Designing a nanobody against toxin YoeB

The target is the bacterial toxin YoeB: MWRIQESPEVYFELIESPELVQKKYIIWKDLVKQSGPFLPGKGWSTEKLSGPLQGFYSARLNKKWRVIFEFSGKVKIVGVRSVTPHLYSKVSRKI

The starting nanobody, numbered sequentially along its chain: EVQLVESGGGLVQAGGSLRLSCVASGIDISIFSMAWYRQPPGNERDWVATIGNSGTSYADSVKGRFTVSRDNAKNTLYLQMNSLEPEDTATYYCWDNFNQIWGQGTLVTVSS

Predicted starting complex, target first:
Amino acid sequence: MWRIQESPEVYFELIESPELVQKKYIIWKDLVKQSGPFLPGKGWSTEKLSGPLQGFYSARLNKKWRVIFEFSGKVKIVGVRSVTPHLYSKVSRKI
Amino acid sequence: EVQLVESGGGLVQAGGSLRLSCVASGIDISIFSMAWYRQPPGNERDWVATIGNSGTSYADSVKGRFTVSRDNAKNTLYLQMNSLEPEDTATYYCWDNFNQIWGQGTLVTVSS
Repeated sequence: MWRIQESPEVYFELIESPELVQKKYIIWKDLVKQSGPFLPGKGWSTEKLSGPLQGFYSARLNKKWRVIFEFSGKVKIVGVRSVTPHLYSKVSRKI
Repeated sequence: EVQLVESGGGLVQAGGSLRLSCVASGIDISIFSMAWYRQPPGNERDWVATIGNSGTSYADSVKGRFTVSRDNAKNTLYLQMNSLEPEDTATYYCWDNFNQIWGQGTLVTVSS
């Protein structure tokens, strides 16, 4: 079973997000805890990022909102870095 | 509680080498990614290199010259800097992105 840890920024990003995004994020977390970070199908569209975001992954919560995360397979922890509607170029400046 | 302490900076001639260290306490640097940034005099902090579980990445300006690594037993992050140029002059910081914690910085001055 996988554990999820959230960067401090995530709390503030979630309270600013739409309620439906918050609900979808909870569903995403529950599935990741059971199955790990690479969820099959159904629009999650988990992808590996490149460039300054190399080592991070993105999953879709809706058309705009993404979960940006990294993980350690050795200890089975997913670290959520951001939940954001911003373009990946803007997220990379924060990292 | 969480603390990052950089060391190894100094004055070096162009073409020279330095190795920077960042000793961490209060966190395990092996779990998530760690990075080096640098701040040239009078400028903003620029990303230099990242090391994580899926590998390493580098800014174009340092590729082939700098190597990031970590020693998990010593909880220490390293930056090996070779073929230094005057444009590499900056204060270098290690960065824990997940916890959003900076080190104090170590100054590198590269003379021509």

Every structure and binding outcome here comes from a computed prediction, not a measurement.

Q: Round 1 makes the binder mutations N53E+Q100E. Would dropping this variant mean missing a better binder?

A: No, predicted binding declines, so the start remains the parent sequence, the best design so far. In CDR2, E53 trades a hydrogen bond to the backbone of target F71 for bonds to target S72 and G73. In CDR3, Q100 hydrogen-bonds to target E9, whereas E100 puts a like charge beside it. That repulsion may outweigh a new salt bridge to target R81. Binder F98 also loses its backbone bond to target S7.

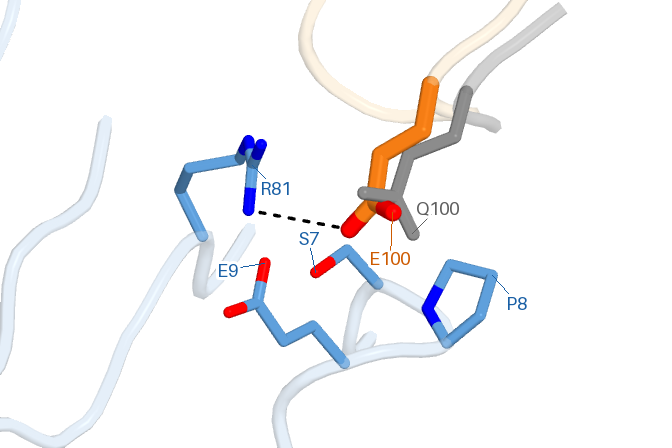
Q100E near target S7, P8, E9 and R81, with the old side chain gray, the new one orange and target residues blue. Only one of the repeated predictions is pictured each time, with dashes for its possible hydrogen bonds; the discussion ignores those that don't recur across predictions.

Q: Round 2 tries N53L+T56K in CDR2. What is the likely consequence for target engagement?

A: Much weaker predicted engagement, and the pair is discarded. Leucine cannot make the side-chain hydrogen bond that N53 offers target F71, and lysine adds a charge where T56 only grazes target Q54. The variant has no reliable pose, so the cause stays uncertain.

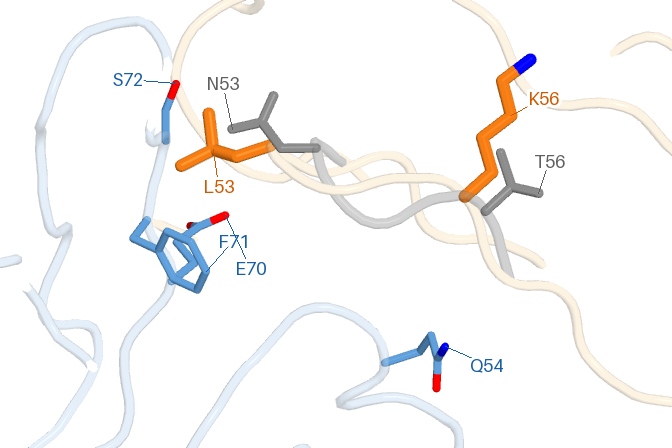
N53L+T56K with target Q54, E70, F71 and S72.

Q: Does N53G+S54P, in round 3, weaken or strengthen the modelled association?

A: It weakens it greatly, and the parent sequence stays. G53 keeps no steady contact with the target. P54 rests against target G55 but loses the backbone hydrogen bond from S54 to target Q54. Proline has no backbone NH and restricts the chain while glycine loosens it, so the pair may reshape CDR2.

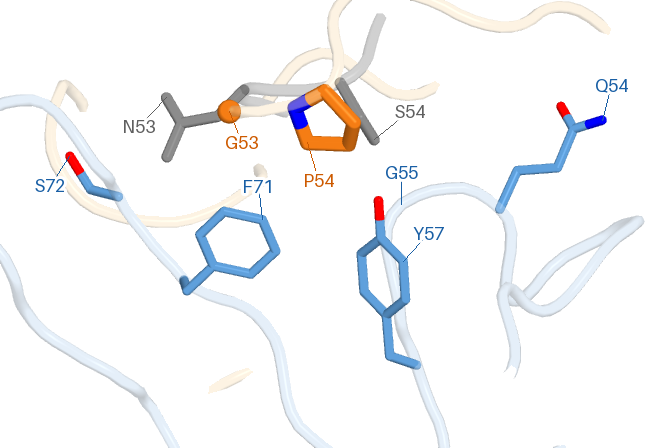
N53G+S54P with target Q54, G55, Y57, F71 and S72.

Q: Round 4 offers N53S+S54A. Is it worth keeping on the panel?

A: No, predicted binding falls. S53 preserves the bond to the backbone of target F71, and binder Q100 gains packing on target E9. However, A54 only brushes target Q54 and G55. Losing the hydrogen bond to target Q54 is a plausible cost, though neither mutation is tested alone.

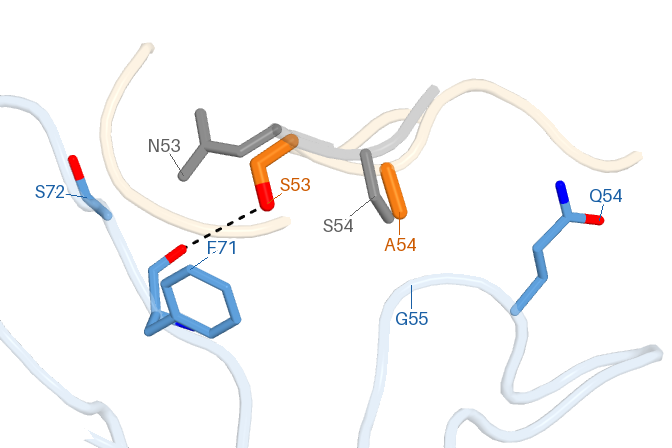
N53S+S54A with target Q54, G55, F71 and S72.

Q: What should S54G+F98S do to engagement in round 5?

A: Probably weaken it, so neither is kept. F98, in CDR3, lies across target Q5, E6, S7 and G79, with a backbone bond to target S7. The small serine merely skims this surface, G54 loses the bond to target Q54, and the pose shifts. Removing the ring may take away an anchor.

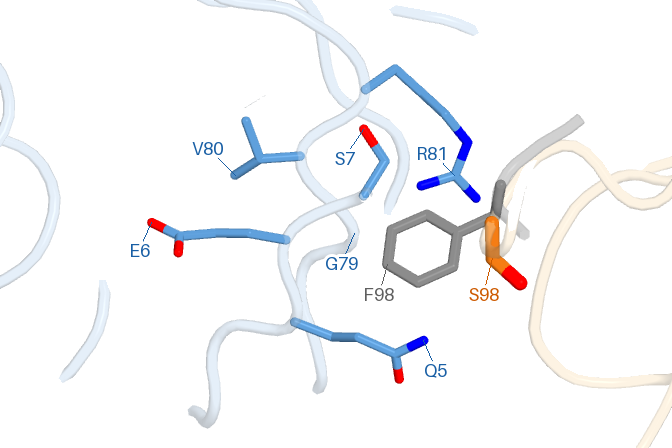
F98S with target Q5, E6, S7, G79, V80 and R81.

Q: In round 6, does I31D+Q100E strengthen or weaken the association?

A: It is predicted to weaken it sharply, and is set aside. I31, in CDR1, has only slight contact with target S72, while Q100 bonds to target E9. No dependable pose emerges. Both Q100E variants lose ground, consistent with repulsion from target E9, but I31D may contribute too.

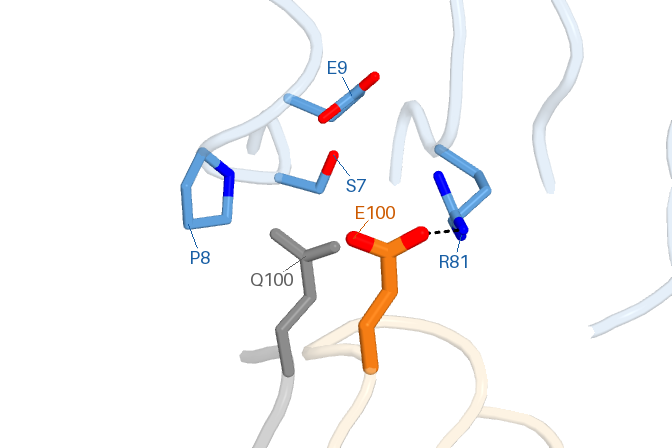
Q100E with target S7, P8, E9 and R81.

Q: Would leaving out round 7's S54G+F98L mean missing a better binder?

A: No, it is predicted to bind about the same, and the parent sequence stands. L98 retains packing on target Q5, S7 and G79 and the backbone bond to target S7. G54 keeps its backbone bond to target Q54. This variant differs from round 5 only at position 98, so leucine outperforms serine there, probably by supplying hydrophobic bulk.

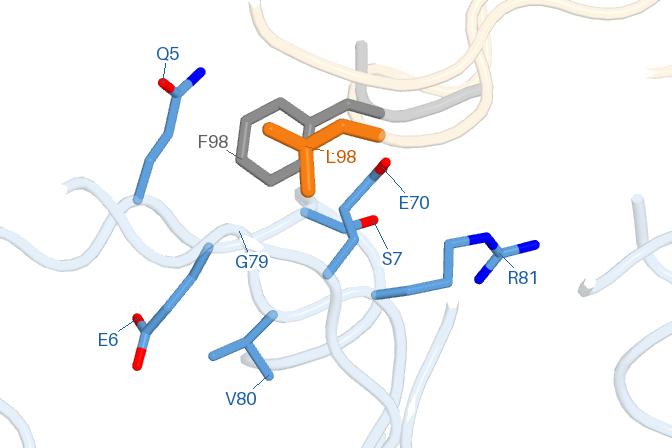
F98L with target Q5, E6, S7, E70, G79, V80 and R81.

Q: Round 8 brings N53F+Q100R. What follows for engagement?

A: Probably stronger engagement, and this becomes the parent sequence. F53 exchanges a hydrogen bond for packing on target F71 and S72. R100 packs on target E9 and R81, forms a salt bridge with target E13, and hydrogen-bonds to target S82 and the R81 backbone. A long, positive side chain seems suited to this acidic helix, despite the like charge of target R81.

Elsewhere, binder T50 and N97 gain bonds to the backbone of target P52, and binder S33 packs on target F56. Binder F32 leaves target I77 and G79, and S33 loses one bond to target E70. The two mutations share the credit.

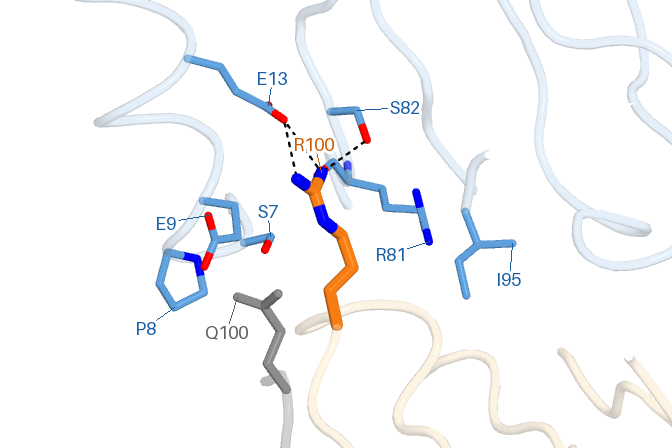
Q100R with target S7, P8, E9, E13, R81, S82 and I95.

Q: Is the association weakened or strengthened by S57L+F98Y in round 9?

A: Greatly weakened in the prediction, so the round 8 design stays. In that design, S57 of CDR2 bonds to the backbone of target G51, and F98 reaches target V80 and R81 as well. Leucine removes one hydroxyl, while tyrosine adds another at a closely packed site. Either could hurt, but there is no trustworthy pose to check.

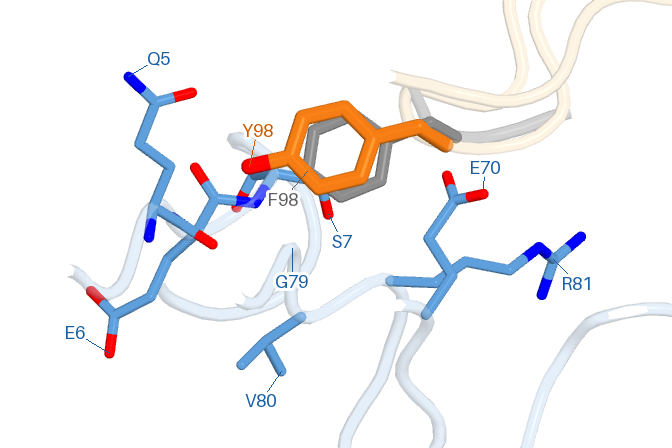
F98Y with target Q5, E6, S7, E70, G79, V80 and R81.

Q: Round 10 tests G52S+S54T in CDR2. Would dropping it mean missing a better binder?

A: Yes, it is predicted to bind better, and both mutations enter the parent sequence. G52 has no consistent target contact, whereas S52 packs on target Q54 and hydrogen-bonds to it. T54 maintains the bond S54 makes to that same residue. Two small hydroxyl side chains plausibly suit this glutamine's amide. In CDR3, N99 gains packing on target P8 and R100 adds a salt bridge to target E9.

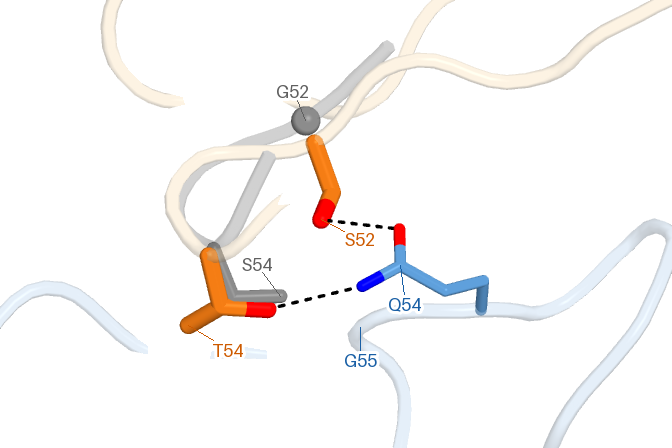
G52S+S54T with target Q54 and G55.

Q: What engagement do you expect from T50N+S52T in round 11?

A: Far weaker predicted engagement, so the round 10 design stays. N50 bonds to the backbone of target P52 and Q54 but lacks T50's packing on the proline. T52 hardly reaches target Q54, and binder T54 and S57 lose their hydrogen bonds too. Binder F32 gains packing, apparently without compensating. Even an added methyl may unsettle this network, although T50N could be responsible.

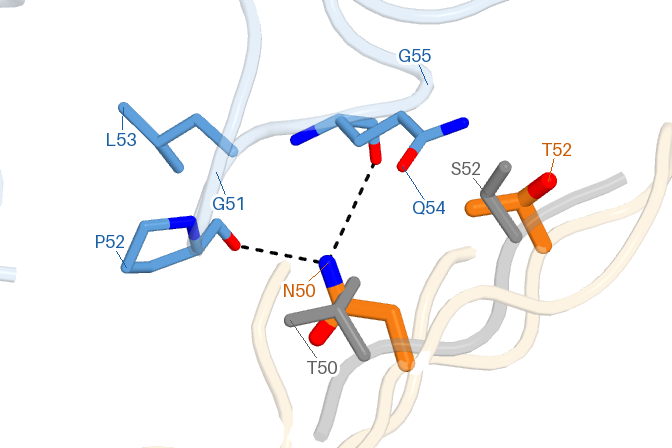
T50N+S52T with target G51, P52, L53, Q54 and G55.

Q: Does round 12's I31D+F53W weaken or strengthen the modelled association?

A: It weakens it substantially and is not retained. W53 packs on target F71 and S72, which F53 only grazes in the current parent sequence, so added contact does not guarantee a gain. D31 lies near target E70, where repulsion is possible. Binder F32 loses packing on target Q5, and binder R100 loses its salt bridge to target E9 while gaining a bond to the target R81 backbone.

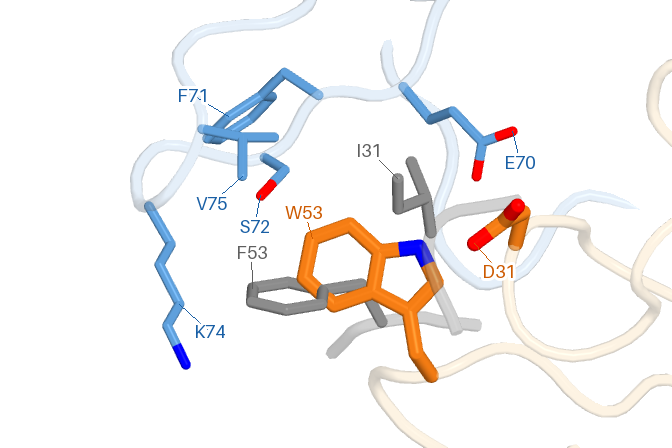
I31D+F53W with target E70, F71, S72, K74 and V75.

Q: Round 13 introduces S33E+S57R. Should it stay on the panel?

A: No, predicted binding drops steeply. S33, in CDR1, packs on target F56 and makes a backbone bond to target E70, while S57 lies against target G51 and Q54. The variant finds no reliable pose. Both replacements are long and charged, so crowding is plausible, as is repulsion between E33 and target E70.

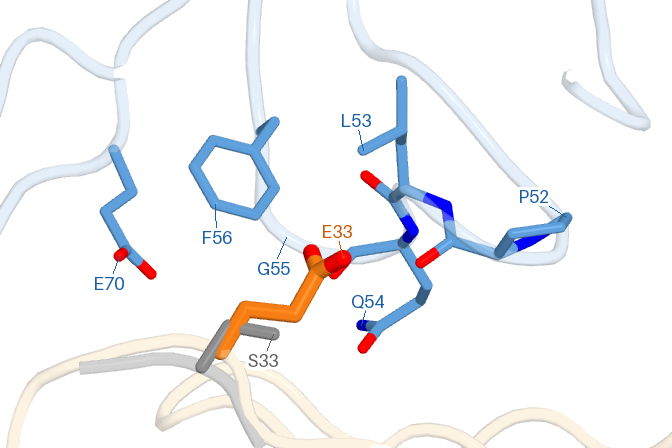
S33E, with the variant laid onto the earlier design's pose, beside target P52, L53, Q54, G55, F56 and E70.

Q: How is engagement likely to respond to I31T+T54R in round 14?

A: It is predicted to be much weaker, leaving the parent sequence unchanged. T31, like I31, makes only marginal contact. R54 packs on target G55 instead of bonding to target Q54. Binder S52 and S57 lose their hydrogen bonds, and binder T50 loses packing on target P52. As in round 11, extra packing by binder F32 accompanies a disrupted CDR2, suggesting that the CDR2 network matters more.

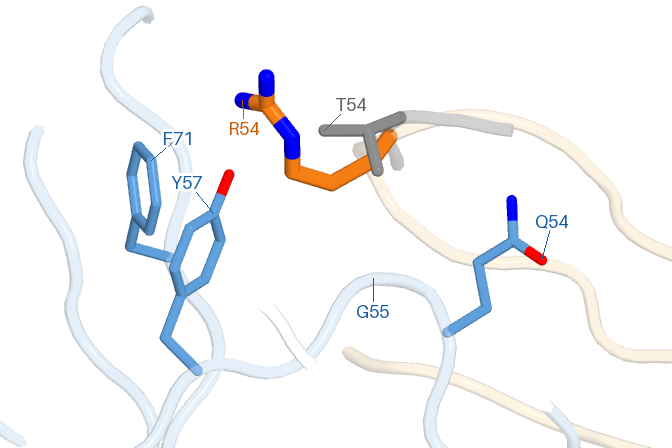
T54R with target Q54, G55, Y57 and F71.

Q: Round 15 pairs S33E+F98W. Does the association strengthen or weaken?

A: It weakens severely in the model, and the pair is dropped. Glutamate again replaces the serine beside target E70, and tryptophan may be too large for F98's place between target S7 and G79. With no convincing pose, and S33E also present in round 13's loss, the tryptophan cannot be blamed on its own.

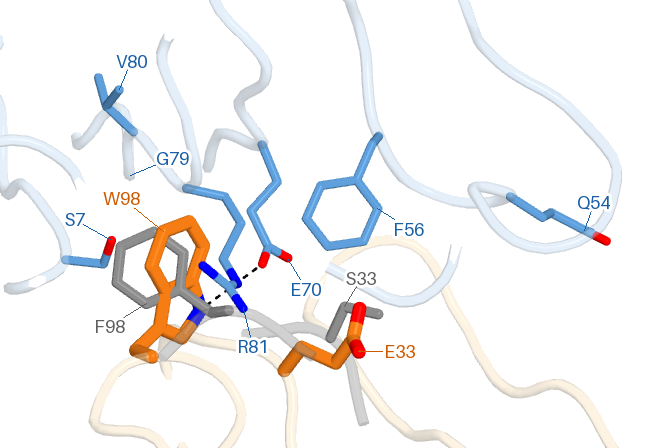
S33E+F98W with target S7, Q54, F56, E70, G79, V80 and R81.

Q: Would discarding G55P+N97G in round 16 mean overlooking a better binder?

A: No, predicted binding is far poorer. N97, in CDR3, links two parts of the target through hydrogen bonds to R81 and the P52 backbone. Glycine removes its side chain, while proline constrains CDR2 where binder G55 lightly touches target Q54. Either might explain why no credible pose is found.

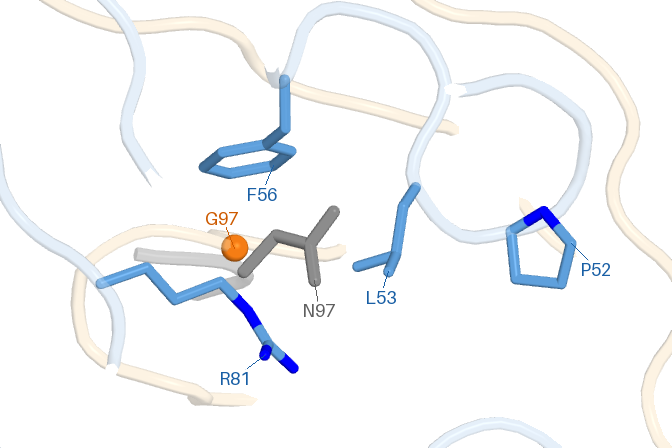
N97G with target P52, L53, F56 and R81.

Q: What is the expected effect of I31D+R100S on engagement in round 17?

A: Probably a large loss, so neither is adopted. Serine cannot replace R100's salt bridges to target E9 and E13, and aspartate adds negative charge near target E70. The pose is unresolved. All three I31D variants fare much worse, but each carries a second mutation.

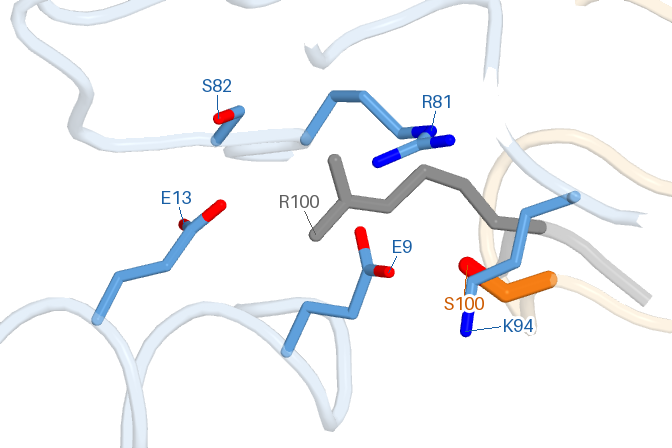
R100S with target E9, E13, R81, S82 and K94.

The best design is that of round 10, carrying G52S+N53F+S54T+Q100R. It has a confidently modelled interface and is predicted to bind far better than the start.

Its sequence is: EVQLVESGGGLVQAGGSLRLSCVASGIDISIFSMAWYRQPPGNERDWVATISFTGTSYADSVKGRFTVSRDNAKNTLYLQMNSLEPEDTATYYCWDNFNRIWGQGTLVTVSS

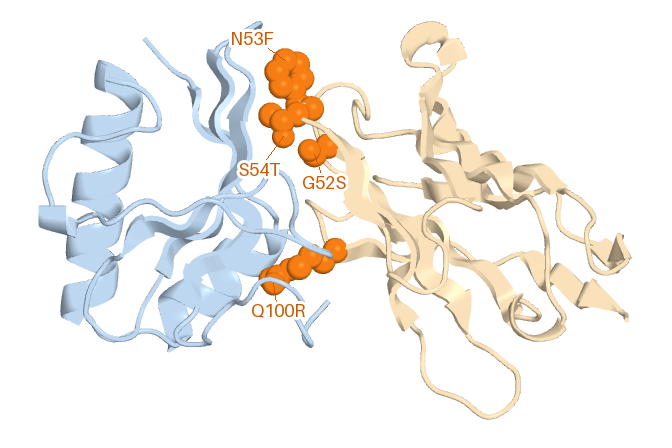
The final complex, with the target pale blue, the binder pale orange and side chains that differ from the start as orange spheres.

For YoeB, the predictions favor a long, positive side chain at binder position 100, facing target E9 and E13, and hydrophobic bulk at 98, against target Q5 to S7 and G79 to R81. Phenylalanine serves at 98, and leucine appears tolerated. They favor small hydroxyl side chains at binder 50, 52, 54 and 57 along the target loop from G51 to Q54, with asparagine at 97 linking target P52 and R81. Binder S33 sits by target F56 and E70, while binder Y37, W95 and W102, never varied, pack on target I95. Phenylalanine at 53 accompanies a gain, though its final contacts are too slight to explain it.

The predictions disfavor acidic residues at binder 31, 33 and 100, proline in CDR2, long replacements at 54 and 57, and shrinking 97, 98 or 100 to glycine or serine. Because the mutations come in pairs, most of these single-position preferences remain inferences.